Minibinder mutants against a Colletotrichum A/B barrel protein

The target was the stress-response A/B barrel domain-containing protein from the Colletotrichum gloeosporioides species complex.

Target sequence: MPFIHIVLMRFKSDSSPAEIEKALKRSWDLQHECVHPSTQKPYIISIVSGKNSSIVPNKYGFTHSTKIEFENAEDCAYFIKEDPAHKVLFPMFHSLTEEILVMDYTPGCLDV

Starting binder sequence: MSRRRRERRERLRRKFGPRYRRQARRKRREYGNPREFADIILEAYKNYGGYFSEEDQEEFLELYRKTKESGSEEDLLELLEFLFDVGSEN

Backbone model:
Amino acid sequence: MPFIHIVLMRFKSDSSPAEIEKALKRSWDLQHECVHPSTQKPYIISIVSGKNSSIVPNKYGFTHSTKIEFENAEDCAYFIKEDPAHKVLFPMFHSLTEEILVMDYTPGCLDV
Amino acid sequence: MSRRRRERRERLRRKFGPRYRRQARRKRREYGNPREFADIILEAYKNYGGYFSEEDQEEFLELYRKTKESGSEEDLLELLEFLFDVGSEN
Repeated sequence: MPFIHIVLMRFKSDSSPAEIEKALKRSWDLQHECVHPSTQKPYIISIVSGKNSSIVPNKYGFTHSTKIEFENAEDCAYFIKEDPAHKVLFPMFHSLTEEILVMDYTPGCLDV
Repeated sequence: MSRRRRERRERLRRKFGPRYRRQARRKRREYGNPREFADIILEAYKNYGGYFSEEDQEEFLELYRKTKESGSEEDLLELLEFLFDVGSEN
């Protein structure tokens, strides 16, 4: 079952645009760098980022989003808790952001 | 070091053999030497340190100072793993 990891970022107003761009572009390398230790095979299906360009008023001020798709929740959990390439990148984003919001879900799972 | 943190580090060492750790260190070095990267980690901590327990705040600062003093990759890795692990719990 595919599993979706959504990250919304509100970058600090005084964060360097150059450093923000660098962090976002480096996160795209995770598609190639995040591998399972036993097989050495990449496990990220896709990773995309973009600046918020919605015509809907930006009530909460989030400036950018990254969407990461995994084949399953176990791969997402490995990414979040263990992956060494992600671990290196973690402080880059958290040093530049005022707020990060994460949502993880299985498409179609609506348990209300 | 708490038992929970010790167990976590032992698990990670089993999963991340020398080859993986070398690969991760190479990627990490793109962001500067250990003292420079520790400053990036400190800036991340300033955003999230208020959610840490007082004990975890004290441990973070000890690990940060140790890394700044030694400049070693091993101390940096311990600091990074601490931030990553405590930060992901909040």

All structures and effects described here were predicted rather than measured, and real binding may differ.

Mutant 1. The binder's second helix received A to L at position 24 and R to L at position 28. Neither original residue had reliable contacts, because the starting binder could not be placed with confidence. The substitutions enhanced predicted affinity, and this mutant became the parent sequence. Both leucines lay against target V88, and L24 also met target P84. Together they probably supplied a nonpolar docking surface.

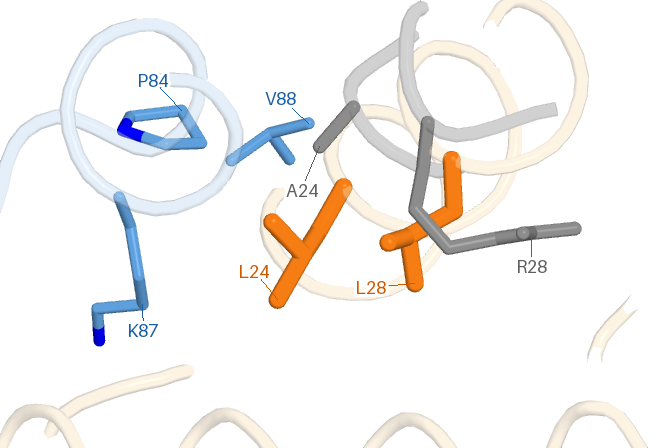
A to L at position 24 and R to L at position 28, with old side chains gray, new ones orange, and target P84, K87 and V88 blue. These views use one predicted model apiece and draw its polar contacts as dashes; the discussion ignores those that don't recur across predictions.

Mutant 2. G to F at position 87 replaced a fifth-helix residue with no consistent target contact. Incorporating it boosted predicted affinity greatly, and it was kept. The ring met target F90 and H94, while binder N47 and Y48 gained contacts. Replacing glycine probably steadied the helix as well as adding nonpolar contact.

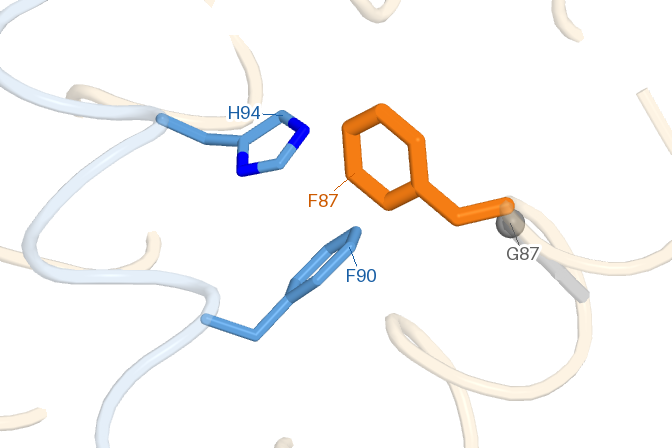
G to F at position 87, with target F90 and H94.

Mutant 3. F to T at position 84 removed a fifth-helix ring that touched target I80, K81, H86, K87 and F90. The modelled complex seemed more loosely bound, and the parent sequence stayed. Threonine hydrogen-bonded to target K87 but touched only that residue and F90. In this background, the bond apparently did not repay the lost packing.

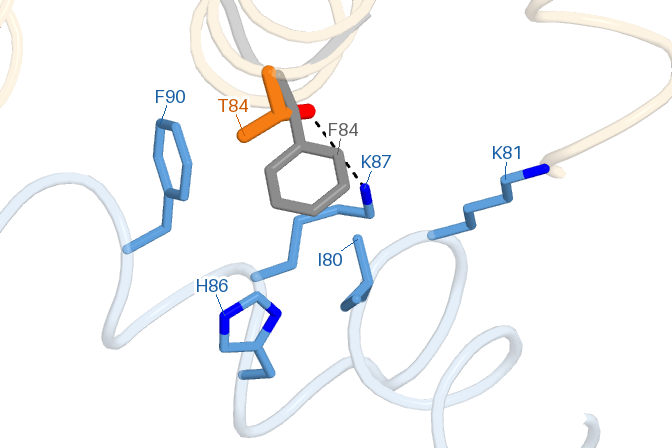
F to T at position 84, with target I80, K81, H86, K87 and F90.

Mutant 4. F to R at position 16 was paired with A to E at position 44. Binder F16, in a loop, grazed target E82 and K87, while A44, in the third helix, sat against target P91, H94 and S95. The pair made a poorer predicted binder than the parent sequence and was dropped. Arginine formed a salt bridge with target E82 but approached the positive K87. Glutamate hydrogen-bonded to target H94, while binder F37 and I41 lost target P91. Either repulsion or crowding could have been responsible.

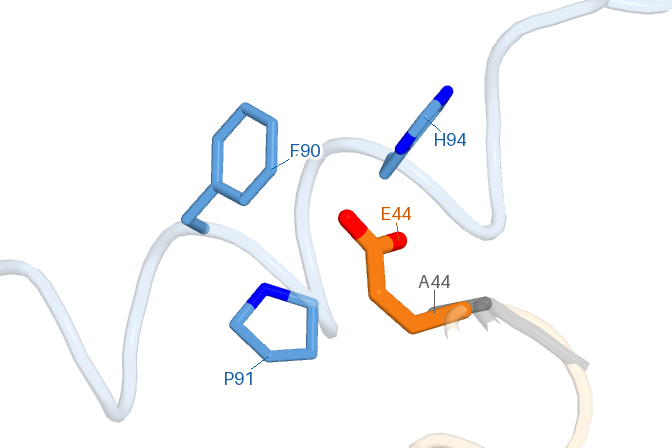
A to E at position 44, with the old binder overlaid on the new pose beside target F90, P91 and H94.

Mutant 5. K to R at position 15 accompanied F to Y at position 37. Binder K15, in the first helix, touched target E82, and F37, in the third, touched target V88 and P91. Predicted affinity held about steady, and neither mutation was kept. Tyrosine preserved the packing and hydrogen-bonded to the backbone of target V88, while arginine only brushed target E82. The conservative changes apparently brought no net benefit.

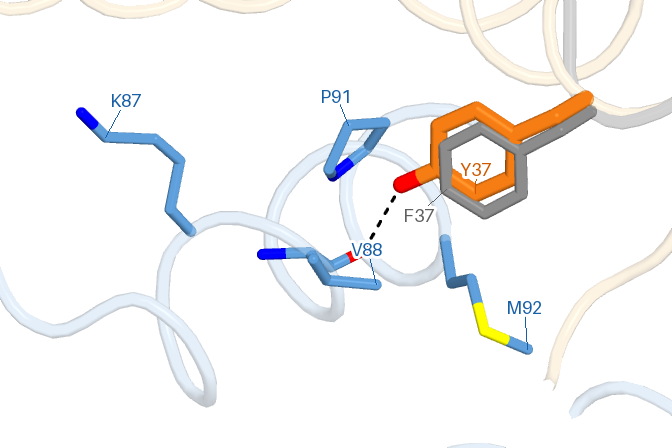
F to Y at position 37, with target K87, V88, P91 and M92.

Mutant 6. L to I at position 80 altered a fifth-helix residue resting on target K87 and P91. The substitution reduced predicted affinity and was discarded. Isoleucine lost target P91, and binder N47 and Y48 lost hydrogen bonds to target S95 and T97. Branching nearer the backbone probably fitted this surface less well.

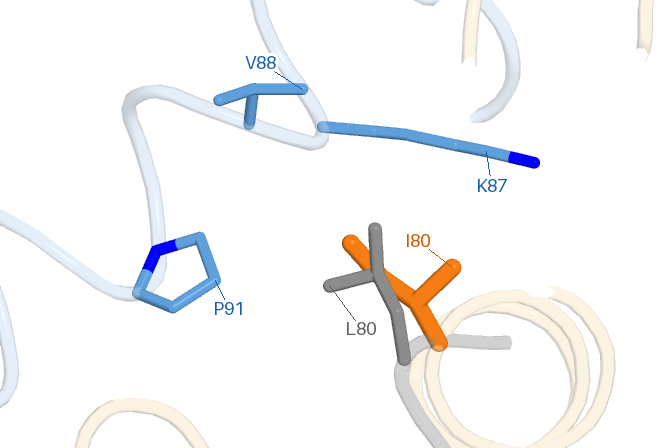
L to I at position 80, with target K87, V88 and P91.

Mutant 7. A to N at position 44 changed the alanine lying against target P91, H94 and S95. Incorporating it reduced predicted affinity sharply, so alanine stayed. The binder could no longer be placed reliably. Together with mutant 4, this suggested that the site had little room for a larger, polar side chain.

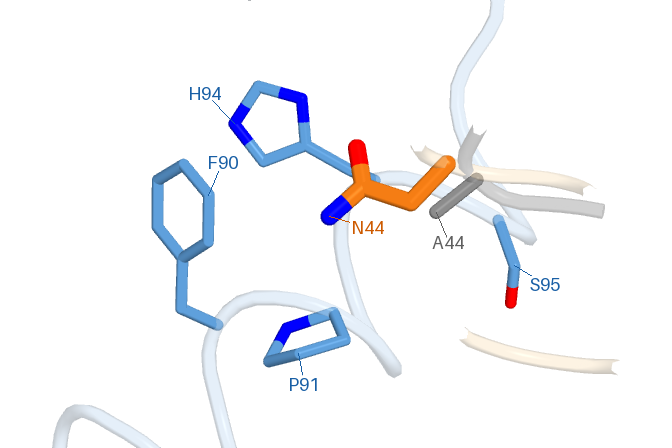
A to N at position 44, with target F90, P91, H94 and S95.

Mutant 8. L to Y at position 83 replaced a fifth-helix leucine that only skimmed target P91. The modelled complex seemed more tightly bound, and the mutation entered the parent sequence. Tyrosine packed against target F90, P91 and H94 and hydrogen-bonded to that histidine. Its longer reach probably outweighed the contacts lost by binder I40 and Y48.

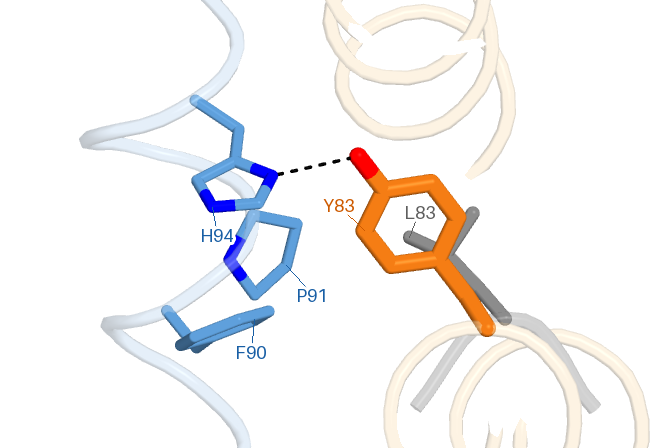
L to Y at position 83, with target F90, P91 and H94.

Mutant 9. G to R at position 50 changed a third-helix residue without a lasting target contact. The mutant was predicted to bind about as well as the parent sequence and was not retained. Arginine formed a salt bridge with target E99 and a hydrogen bond to the backbone of target E98. The cost of desolvating and ordering it may have cancelled these gains.

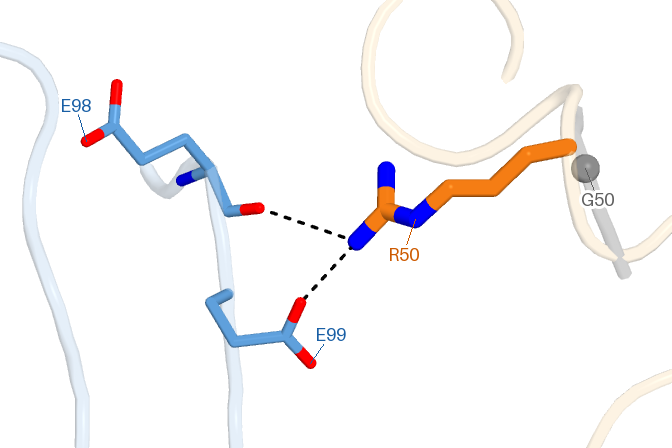
G to R at position 50, with target E98 and E99.

Mutant 10. F to M at position 16 came with N to Y at position 47. Binder F16 touched target E82, while N47, in the third helix, hydrogen-bonded to target K12 and the backbone of H94, S95 and T97. Predicted affinity went down steeply, and both mutations were dropped. Methionine made no stable contact, and tyrosine lay against target K12 and E98 without those hydrogen bonds. Their loss was a plausible cause, although the mutations were not separated.

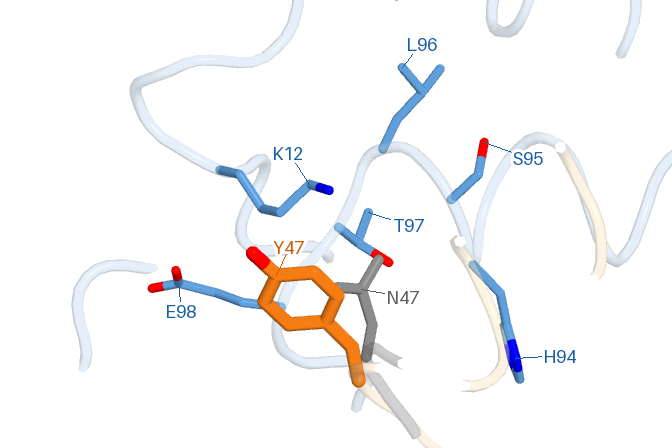
N to Y at position 47, with target K12 and H94 through E98.

Mutant 11. F to T at position 84 was tried on the parent sequence now carrying Y83, where the phenylalanine still touched target I80, K81, H86, K87 and F90. The substitution enhanced predicted affinity and was kept. Threonine hydrogen-bonded to target K87 and touched F90, just as in mutant 3, so its contacts did not explain the reversal. Binder Y83, which also covered target F90, may have made the neighbouring ring dispensable.

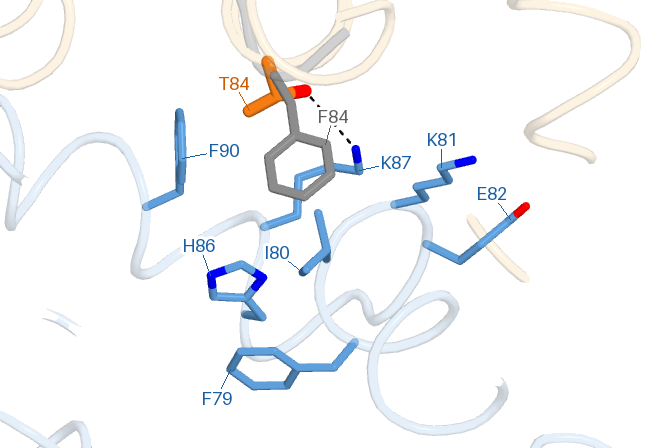
F to T at position 84, with target residues including I80, K81, H86, K87 and F90.

Mutant 12. E to L at position 81 replaced a fifth-helix glutamate that did not consistently reach the target. Incorporating it boosted predicted affinity, and it was carried forward. Leucine rested on target K87, probably using the nonpolar stretch of the lysine side chain.

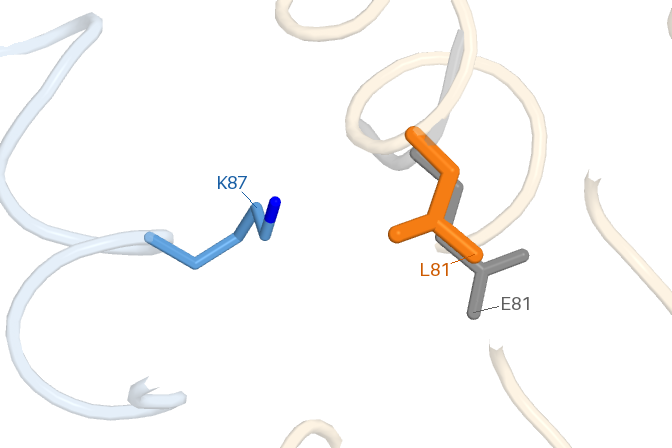
E to L at position 81, with target K87.

Mutant 13. N to L at position 47 changed the asparagine bonded to target K12 and the backbone of H94, S95 and T97. The modelled complex seemed far more loosely bound, and asparagine stayed. Leucine only packed against target K12. Since it was similar in size but lacked the amide, the missing hydrogen bonds were the likely cause.

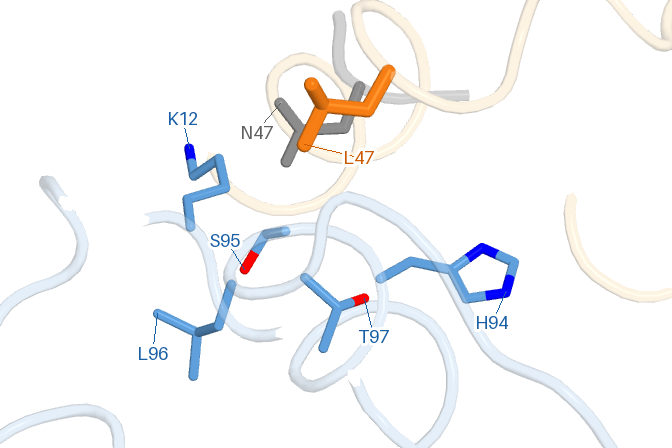
N to L at position 47, with target K12 and H94 through T97.

Mutant 14. F to Q at position 87 replaced the ring lying on target F90 and H94. This made a poorer predicted binder than the parent sequence and was set aside. Glutamine touched the same residues, but binder Y83 lost target P91. A polar amide probably suited this aromatic patch less well.

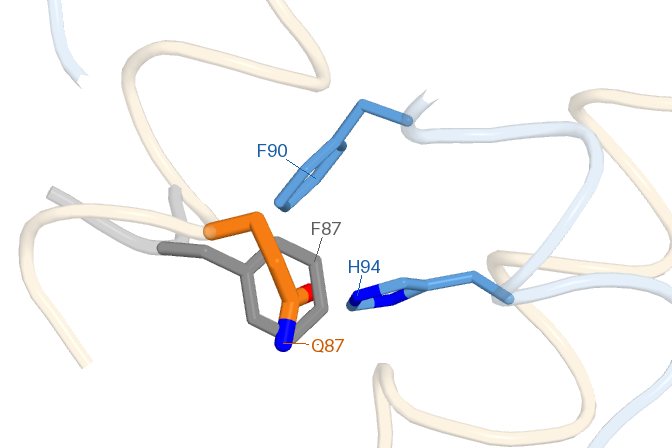
F to Q at position 87, with target F90 and H94.

Mutant 15. F to A at position 87 exchanged the same ring, against target F90 and H94, for a methyl group. Predicted affinity held roughly steady, and the parent sequence was unchanged. Alanine retained only target F90. This suggested that the gain in mutant 2 owed more to helix stability or modest nonpolar contact than to the ring itself.

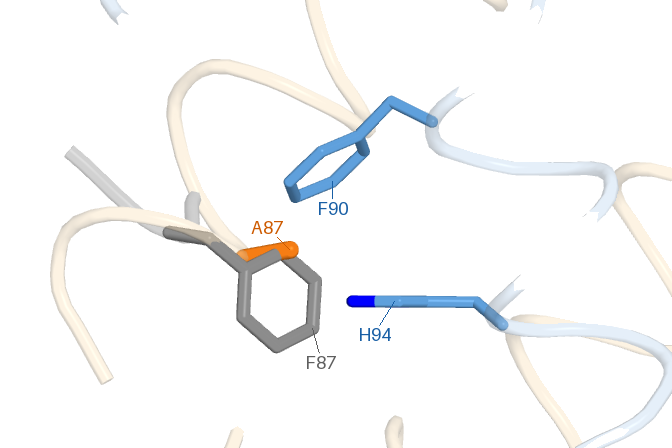
F to A at position 87, with target F90 and H94.

Mutant 16. L to H at position 80 was combined with F to I at position 87. The leucine touched target K87, V88 and P91, and the phenylalanine touched target F90 and H94. The substitutions reduced predicted affinity and were dropped. Histidine hydrogen-bonded to the backbone of target K87 but lost V88, while isoleucine scarcely reached target H94. Binder F37 also lost target V88 and M92. Poorer packing from either mutation could have contributed.

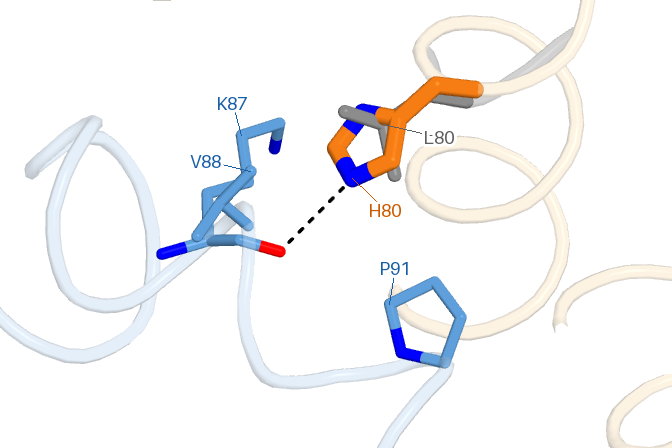
L to H at position 80, with target K87, V88 and P91.

Mutant 17. T to N at position 84 changed the threonine touching target K87 and F90. Incorporating it did not appreciably alter predicted affinity, and threonine stayed. Asparagine kept both contacts and hydrogen-bonded to the backbone of target K87, while binder L80 lost that lysine. Either small polar residue seemed acceptable beside binder Y83.

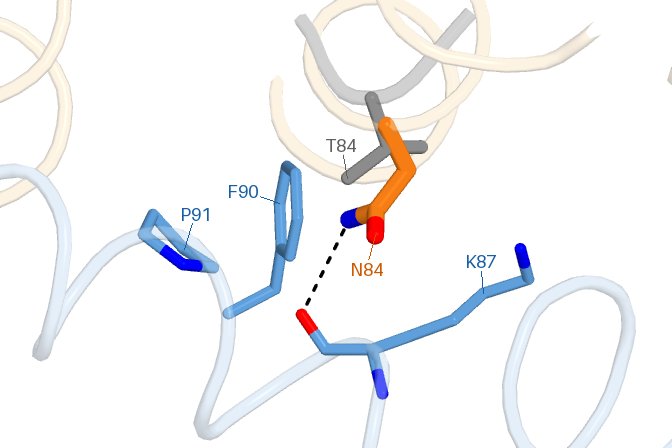
T to N at position 84, with target K87, F90 and P91.

The best design was mutant 12, which had a confidently modelled interface and was predicted to bind far better than the start. Its retained mutations gave it L24, L28, L81, Y83, T84 and F87.

Final binder sequence: MSRRRRERRERLRRKFGPRYRRQLRRKLREYGNPREFADIILEAYKNYGGYFSEEDQEEFLELYRKTKESGSEEDLLELLLFYTDVFSEN

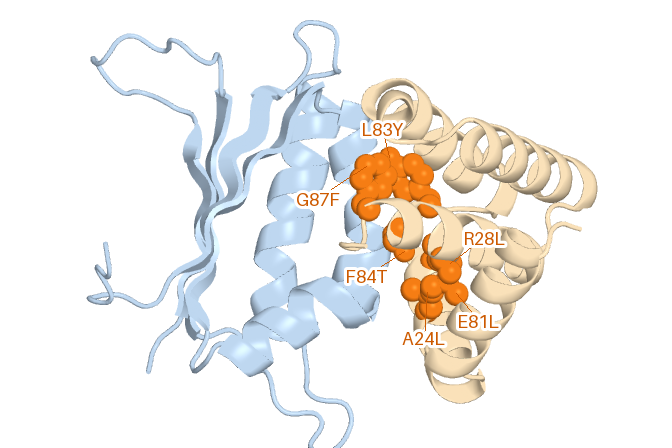
The final complex, with the target pale blue, the binder pale orange and side chains differing from the start as orange spheres.

Overall, the predictions favored nonpolar cover of the target's helical surface from P84 to S95. Binder leucines 24 and 28, tested together, covered target P84 and V88, with an aromatic residue at binder position 37 reaching target P91. Leucines 80 and 81 lay on target K87, and tyrosine 83 spanned target F90, P91 and H94. At the edge of this surface, the predictions strongly favored asparagine at binder position 47, bonded to target K12 and the nearby backbone, and alanine at position 44. Position 87 accepted phenylalanine or alanine, while threonine at 84 was favored only with tyrosine at 83, where asparagine served about equally.

The predictions disfavored larger polar residues at binder position 44, loss of the amide at 47, isoleucine at 80, and glycine or glutamine at 87. An added hydrogen bond or salt bridge was not by itself enough to improve predicted binding.